The target was dTDP-fucosamine acetyltransferase from a Bacillota bacterium, although the sequence used may cover only one domain. The binder was a helical minibinder of 77 residues.

Target sequence: MDDLFILQPMVKDQIPAIAEIVAENRVFQRYQYNPQKIIHMLETAYDAKDILLTALENGKVRGFVWMQEQAVFGMSAYVKLIAVDYQHHQRGIGQLLMTAVESIAQKNGPNLFVLTSMDNLIAQKFYLRLGYESIGVIRNYVLPGVDELMMRKTWGSLRKE

Starting binder: SKKTPKEEWLEHKNRLKEIIKAILVAERKGGNPRAYEASKKNLKERFKAETGISDEEVEKVFEQLEKEVREEIKAEQ

In silico complex, binder last:
């Protein structure tokens, strides 16, 4: 009942466990991410000082989030990847991770963007519950025949006036 | 690198403050009331490794940042 997850910046020895979580997720398997590719992407993101947060339970990684602070139009934060261990979903881990990166995103601007496929209704409902809104469909974007839905949470305009 | 030691220090401290705030906000909104205290040891170890300062200086930085962050969160509610 009282689940306790430790949030911390990712450290390099967590990368293999995170890569397994991502590689075993059927959503990401569609995009042909193998563990070695994921490891390389995370090492590059770590060296780039991207926002990489993990959720731990008893020393084990249960989920993580990767956010780039100035990705969308070079101005706005973007969640590049969020994944929760399938065996531990519906324990509030995704919400915990998103709430944390939303706080960080607000330091640099009033918007946080996410991208999910049009057929990923579970992720869409998850983001809607967190206050994200659909802002547009990017047709045929990553894979042939697969449309991506851009969603955004906002706390205001880029400029006060 | 074009960054001075003072600029690097401020960058590390500002990033730490952002992370502390993110965890405390998530703690309040997610109903996970001990998340920050459970994370705090690892955050201190990382900050020490990044900056090279003493344990005593790490403690002072955390005390100051915790106070600042909690006041900011309170003011935003």
């Amino acid at each position: 009942m009282d689940d306790l997850f430790i949030l911390q910046p990712m450290v390099k020895d967590q990368i293999p466990a995170i890569a397994e979580i991502v590689a075993e997720n059927r959503v990401f398997q569609r995009y042909q991410y193998n563990p070695q590719k994921i490891i390389h992407m995370l090492e590059t993101a770590y060296d780039a000082k991207d926002i990489l947060l993990t959720a731990l339970e008893n020393g084990k990684v249960r989920g993580f989030v990767w956010m780039q602070e100035q990705a969308v139009f070079g101005m706005s934060a973007y969640v590049k990847l969020i994944a929760v261990d399938y065996q531990h979903h519906q324990r509030g881990i995704g919400q915990l991770l998103m709430t944390a990166v939303e706080s960080i995103a607000q330091k640099n601007g009033p918007n946080l963007f996410v991208l999910t496929s049009m057929d990923n209704l579970i992720a869409q409902k998850f983001y809607l519950r967190l206050g994200y809104e659909s802002i547009g469909v990017i047709r045929n974007y990553v894979l042939p025949g697969v449309d991506e839905l851009m969603m955004r949470k906002t706390w205001g305009s880029l400029r006060k006036e | 690198s074009k960054k001075t030691p003072k600029e690097e220090w401020l960058e590390h401290k500002n990033r730490l403050k952002e992370i502390i705030k993110a965890i405390l906000v998530a703690e309040r909104k997610g109903g996970n009331p001990r998340a920050y205290e459970a994370s705090k040891k690892n955050l201190k170890e990382r900050f020490k490794a990044e900056t090279g300062i003493s344990d005593e200086e790490v403690e002072k930085v955390f005390e100051q940042l915790e106070k600042e962050v909690r006041e900011e969160i309170k003011a935003e509610q």

The site combined strand residues of the target (I6 through P9, I51 and L53) with one face of a helix (L96, T99, A100, S103, I104 and K107). Much of this surface was hydrophobic, with nearby loops adding L4, F5 and V11 as well as the charged K49 and E69. Nothing here was measured in a lab: all structures and binding effects were predicted by computation.

## Design 1: position 27

The first substitution was E to A at position 27, in binder helix 1, where the glutamate had no consistent contact with the target. The modelled interface improved greatly, and this became the running best.

The alanine had no consistent contact either, and binder N32 stopped packing against target L4, so the contacts did not explain the gain. Alanine favors helices and may have steadied this one, but that was only an inference.

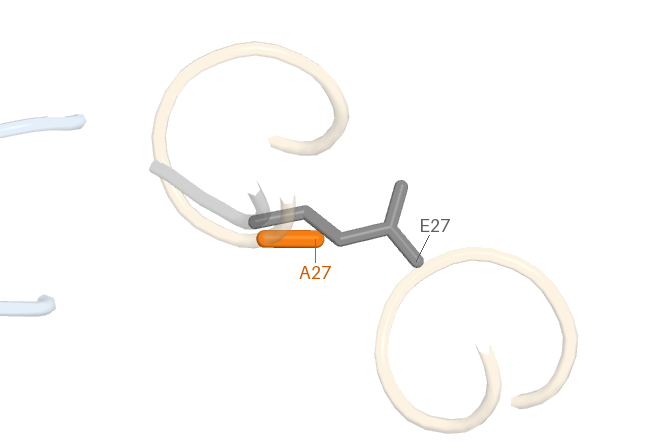
E to A at binder position 27, with the old side chain gray and the new one orange; target residues, blue in close-ups, were too distant to draw here. Here and below, any dashes link polar atoms that lie close in one sampled model; only those that persist from model to model count as bonds in the text.

## Design 2: position 15

With A27 carried forward, the next substitution was R to Q at position 15. The arginine had rested against target I51 and formed a salt bridge with target E69. This design came out behind in the prediction and was dropped.

Glutamine found no lasting partner, and binder R46 also lost its packing with target P9. A shorter, neutral side chain probably could not replace arginine's combination of reach and charge.

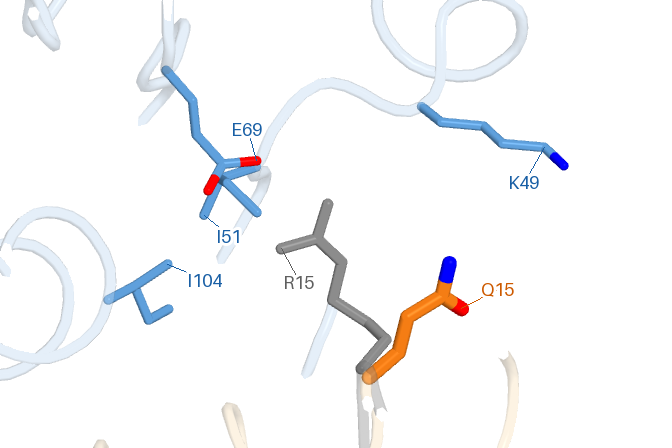
R to Q at binder position 15, with target K49, I51, E69 and I104.

## Design 3: positions 39 and 46

Binder helix 2 received S to W at position 39 and R to Y at position 46. The serine had hydrogen-bonded to the backbone of target L7, while the arginine had bonded to the backbone of target P9 and lain against P9 and V11. The modelled interface deteriorated sharply, and neither substitution was kept.

The binder could no longer be placed reliably, leaving no new contacts to interpret. Tryptophan may have been too bulky so near the target strand, but the two effects could not be separated.

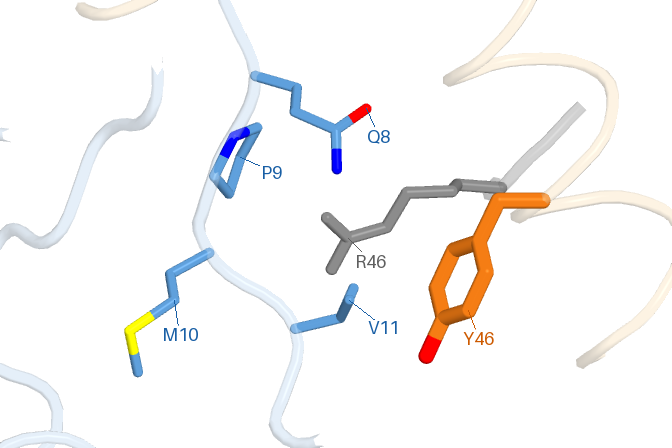
R to Y at binder position 46, overlaid on the earlier pose beside target Q8, P9, M10 and V11.

## Design 4: position 35

A to Q at position 35 replaced a helix 2 alanine that only grazed target L4 and F5. The prediction came out about level with the running best, so alanine stayed.

Glutamine reached target L96. There appeared to be room for a longer side chain, though filling it this way brought no clear benefit.

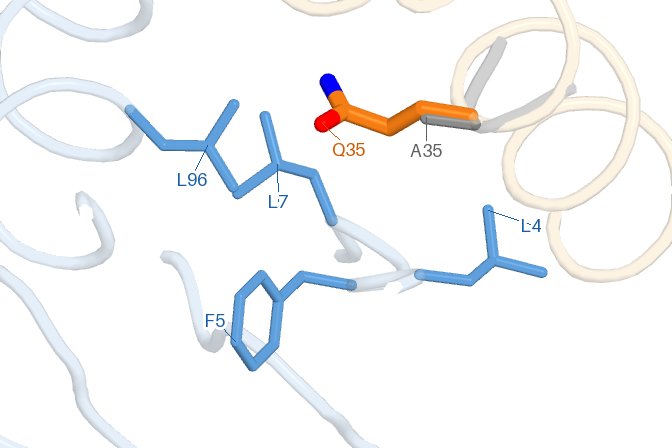
A to Q at binder position 35, with target L4, F5, L7 and L96.

## Design 5: position 39

S to D at position 39 revisited the serine that hydrogen-bonded to the backbone of target L7. The design fell far behind in the prediction and was discarded.

Aspartate lay against target I6 without making that bond. Binder N32 regained target L4, but binder N42 lost its hydrogen bond to target Q8, and binder R46 its packing with target P9. A charged carboxylate cannot donate a hydrogen bond and is costly to bury, which likely made it a poor neighbor for the strand.

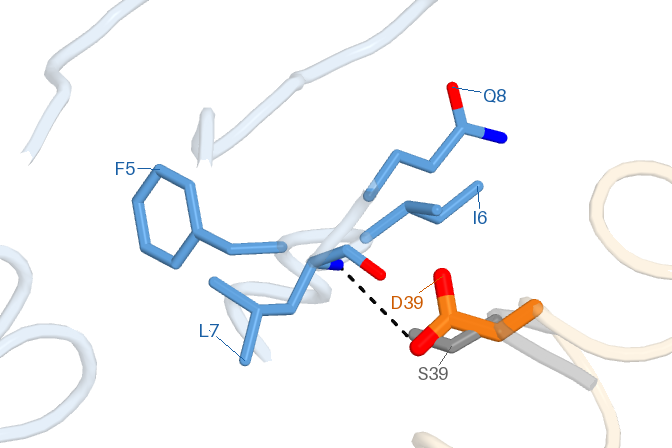
S to D at binder position 39, with target F5, I6, L7 and Q8.

## Design 6: position 22

A to R at position 22 changed a helix 1 residue that nestled against target A100 and I104. The modelled interface deteriorated badly, leaving the running best in place.

The binder adopted a different pose, in which the arginine had no stable target contact. The helices probably approached too closely here to admit a long, charged side chain.

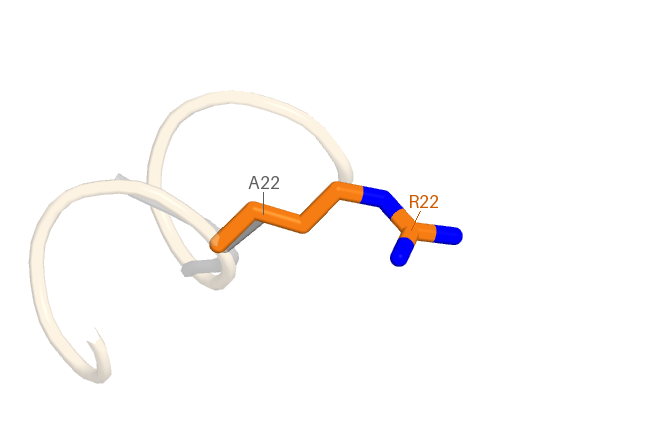
A to R at binder position 22, with the old binder overlaid on the new pose and no target residue near enough to draw.

## Design 7: positions 25 and 26

This design paired V to Q at position 25 with A to D at position 26, both in helix 1. The valine had brushed target T99 and S103, whereas the alanine had packed against target L96, T99 and A100. The pair came out far behind in the prediction and was not retained.

No trustworthy binding arrangement emerged. Burying a charge in the snug space around binder position 26 was a plausible cause, although neither substitution was tested alone.

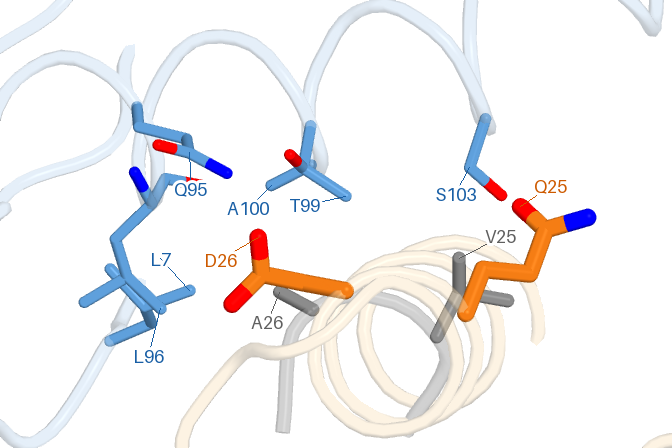
V to Q at binder position 25 and A to D at position 26, overlaid on the earlier pose near target L96, T99, A100 and S103.

## Design 8: position 22

A to Q at position 22 again replaced the alanine facing target A100 and I104. The modelled interface deteriorated, and alanine was kept.

Glutamine hydrogen-bonded to target Q8, but in an altered pose. The setback was smaller than with arginine, yet both larger, polar residues displaced the binder, suggesting a need for something small and nonpolar.

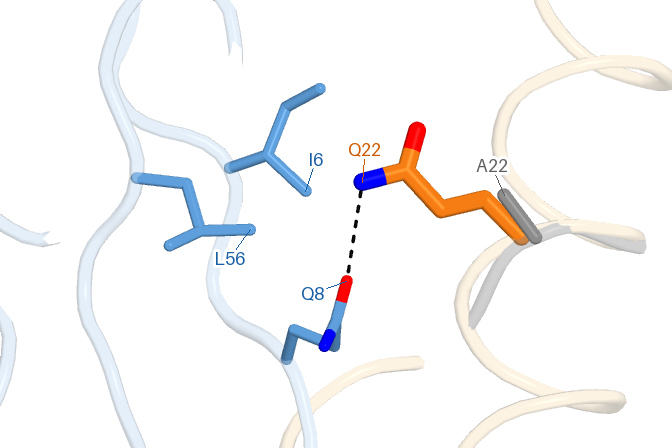
A to Q at binder position 22, with the old binder overlaid on the new pose near target I6, Q8 and L56.

## Design 9: positions 21 and 38

K to Y at position 21 came together with A to D at position 38. The helix 1 lysine had made only glancing contact with target S103, and the helix 2 alanine had sat against target I6. In the prediction, this design finished far behind the running best and was set aside.

Tyrosine packed against target S103 and K107, while aspartate remained against I6. Other contacts shifted: binder E18, for example, traded packing with target K107 for a hydrogen bond to N108, and binder A26 lost target T99. A charge against hydrophobic I6 may have outweighed the new contacts, but neither substitution could be blamed individually.

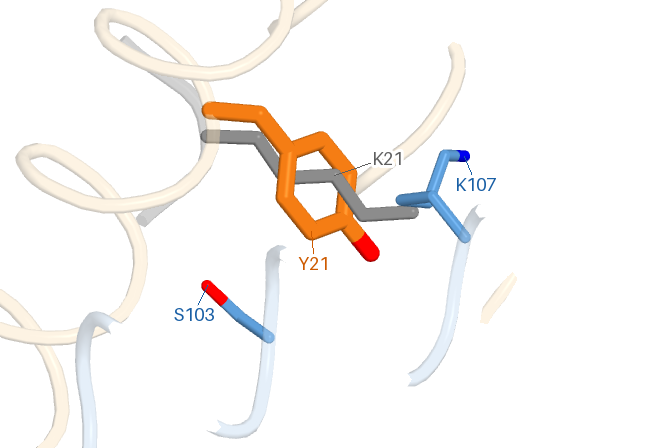
K to Y at binder position 21, with target S103 and K107.

## Design 10: positions 23 and 35

The substitutions were I to M at position 23 and A to L at position 35. The helix 1 isoleucine had packed against target L7, and the alanine had skimmed target L4 and F5. The modelled interface was essentially unchanged in quality, so neither was adopted.

Methionine kept the L7 contact, and leucine reached target F5 and L96. Binder E18 gained a salt bridge with target K107, while binder N32 and N42 lost hydrogen bonds to the target. Both hydrophobic replacements seemed to fit, with gains and losses perhaps cancelling.

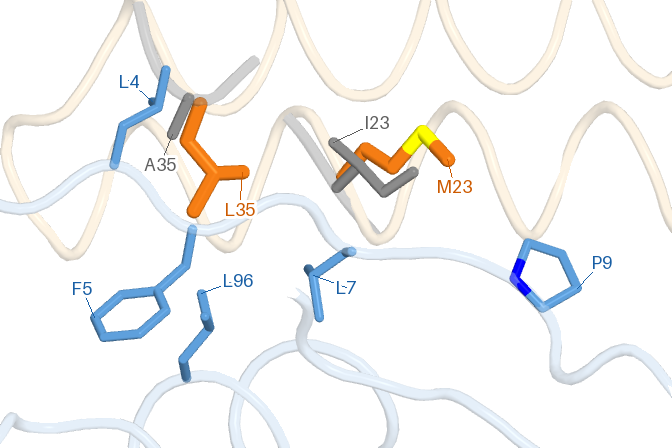
I to M at binder position 23 and A to L at position 35, with target L4, F5, L7, P9 and L96.

## Design 11: position 23

I to Q at position 23 replaced the same isoleucine beside target L7. A large deterioration of the modelled interface followed, and isoleucine stayed.

The binder moved to another pose, where glutamine hydrogen-bonded to the L7 backbone. Since the similarly sized methionine had been tolerated in design 10, polarity was a likelier problem than length.

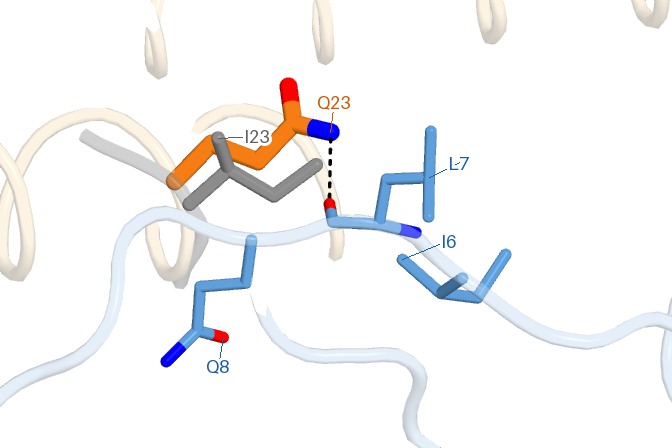
I to Q at binder position 23, with the old binder overlaid on the new pose near target I6, L7 and Q8.

## Design 12: positions 27 and 46

A to E at position 27 restored the starting residue, alongside R to Q at position 46. The alanine had lacked a regular target partner, while the arginine had engaged target P9 and V11. The design trailed far behind in the prediction and went no further.

In a changed pose, glutamine bonded to the backbone of target F5, and glutamate still had no consistent contact. Design 1 had already shown a large predicted cost for E27 relative to alanine, so the glutamine's share remained unclear.

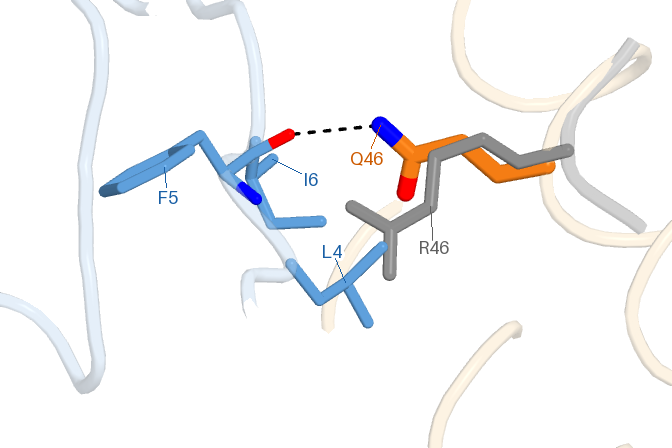
R to Q at binder position 46, with the old binder overlaid on the new pose near target L4, F5 and I6.

## Design 13: position 18

E to R at position 18 reversed a charge in helix 1. The glutamate had leaned on target K107 while sitting near the likewise negative target E69. The modelled interface deteriorated markedly, by a wide margin, and the substitution was dropped.

Arginine formed a salt bridge with E69 and still packed against K107. However, binder R15 lost both its own bridge to E69 and its contact with target I51, ending up near the positive target K49. The new arginine apparently displaced a neighbor that had served this patch better.

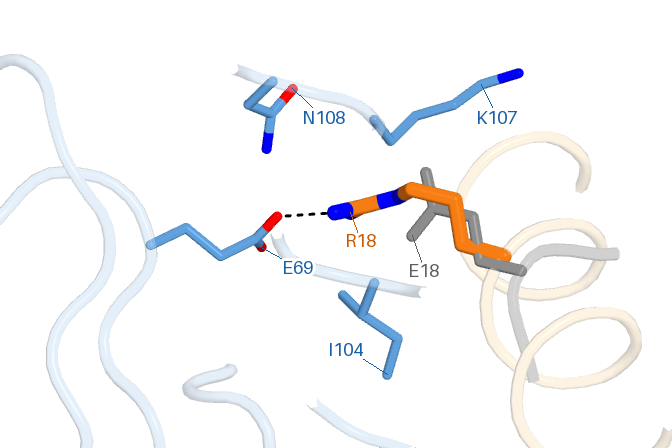
E to R at binder position 18, with target E69, I104, K107 and N108.

## Design 14: position 25

V to M at position 25 lengthened a side chain that had lightly touched target T99 and S103. The prediction was roughly a tie, and the running best kept its valine.

Methionine settled against S103, and binder K29 picked up target Q95. The position probably lay at the rim, where extra contact mattered little.

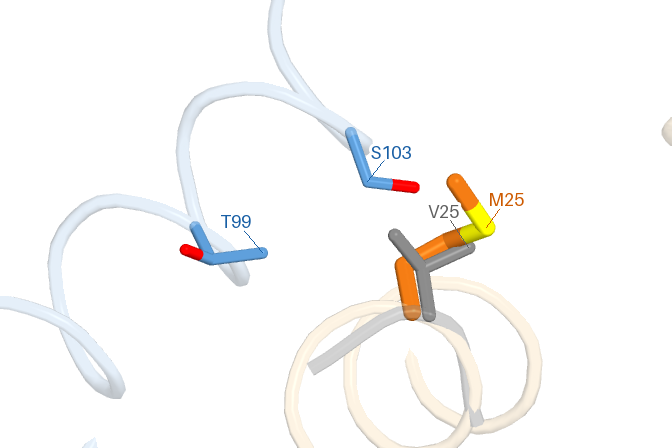
V to M at binder position 25, with target T99 and S103.

## Design 15: positions 46 and 72

R to F at position 46 was combined with E to I at position 72. The arginine had packed against target P9 and V11 and bonded to the P9 backbone, while the helix 3 glutamate had formed a salt bridge with target K107. This design came out ahead in the prediction and became the running best.

Phenylalanine covered target Q8, P9 and V11, whereas isoleucine had no persistent target contact. Among other shifts, binder E18 took over the K107 salt bridge and no longer sat close to target E69, and binder R15 bonded to the backbone of target K49. An aromatic ring plausibly suited the proline and valine, and removing E72 may have freed K107, but neither substitution was isolated.

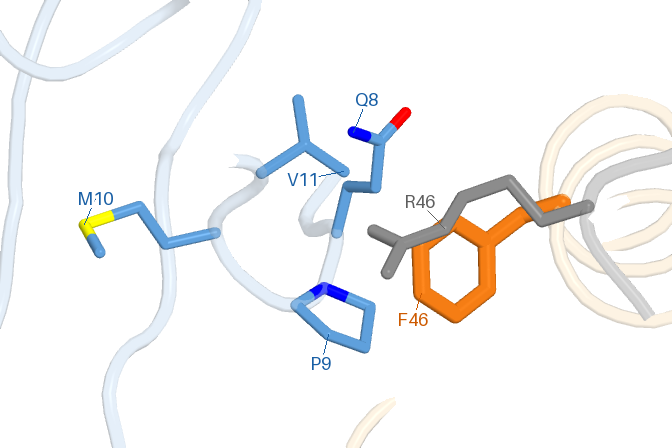
R to F at binder position 46, with target Q8, P9, M10 and V11.

## Design 16: position 35

On the binder now carrying A27, F46 and I72, A to E at position 35 replaced an alanine in faint contact with target L4, F5 and I6. The modelled interface held about even, and the running best stood.

Glutamate packed against L4 and hydrogen-bonded to the F5 backbone. As with glutamine and leucine, added contacts brought no clear advantage, suggesting a roomy, partly exposed position.

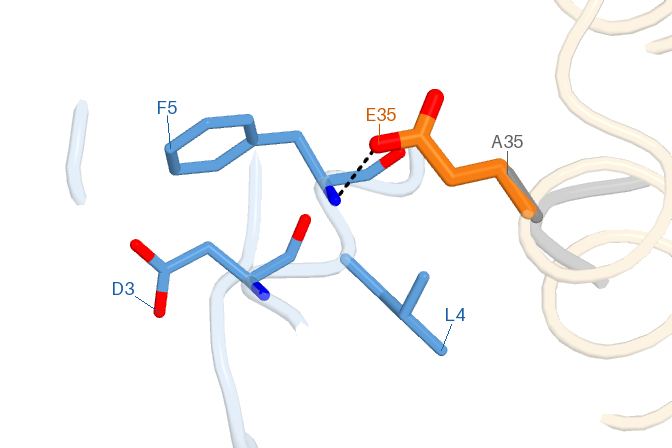
A to E at binder position 35, with target D3, L4 and F5.

## What the predictions favored

Design 15 was the best overall, far ahead of the start in the prediction and with a confidently modelled interface. It carried E to A at position 27, R to F at position 46 and E to I at position 72.

Final binder: SKKTPKEEWLEHKNRLKEIIKAILVAARKGGNPRAYEASKKNLKEFFKAETGISDEEVEKVFEQLEKEVREIIKAEQ

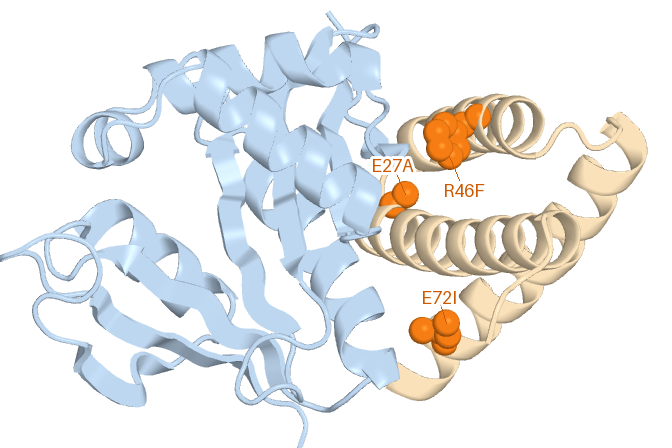
The whole final complex, with the target pale blue, the binder pale orange and the side chains that differed from the start as orange spheres.

On binder helix 1, the predictions favored small, nonpolar residues at positions 22 and 26 against the target helix. Larger hydrophobic residues sat beside them, with I19 on target I51 and I104, and I23 on target L7, Q8, P9 and L53. The preferred charge arrangement paired binder R15 with target E69 and binder E18 with target K107. Alanine was strongly favored over glutamate at position 27, despite having no consistent target contact.

On helix 2, the favored design had a small serine at position 39, which ended up against target I6, and N42 hydrogen-bonded to target Q8. Phenylalanine at position 46 lay over target P9 and V11, with its benefit seen only alongside I72. Binder position 35 accepted varied side chains and position 25 accepted methionine, without predicted gain.

The predictions argued against large polar residues at binder position 22, glutamine at 15 or 23, arginine at 18 and aspartate at 39. Aspartate at 26 or 38 and tryptophan at 39 also looked risky, though that evidence came only from paired substitutions.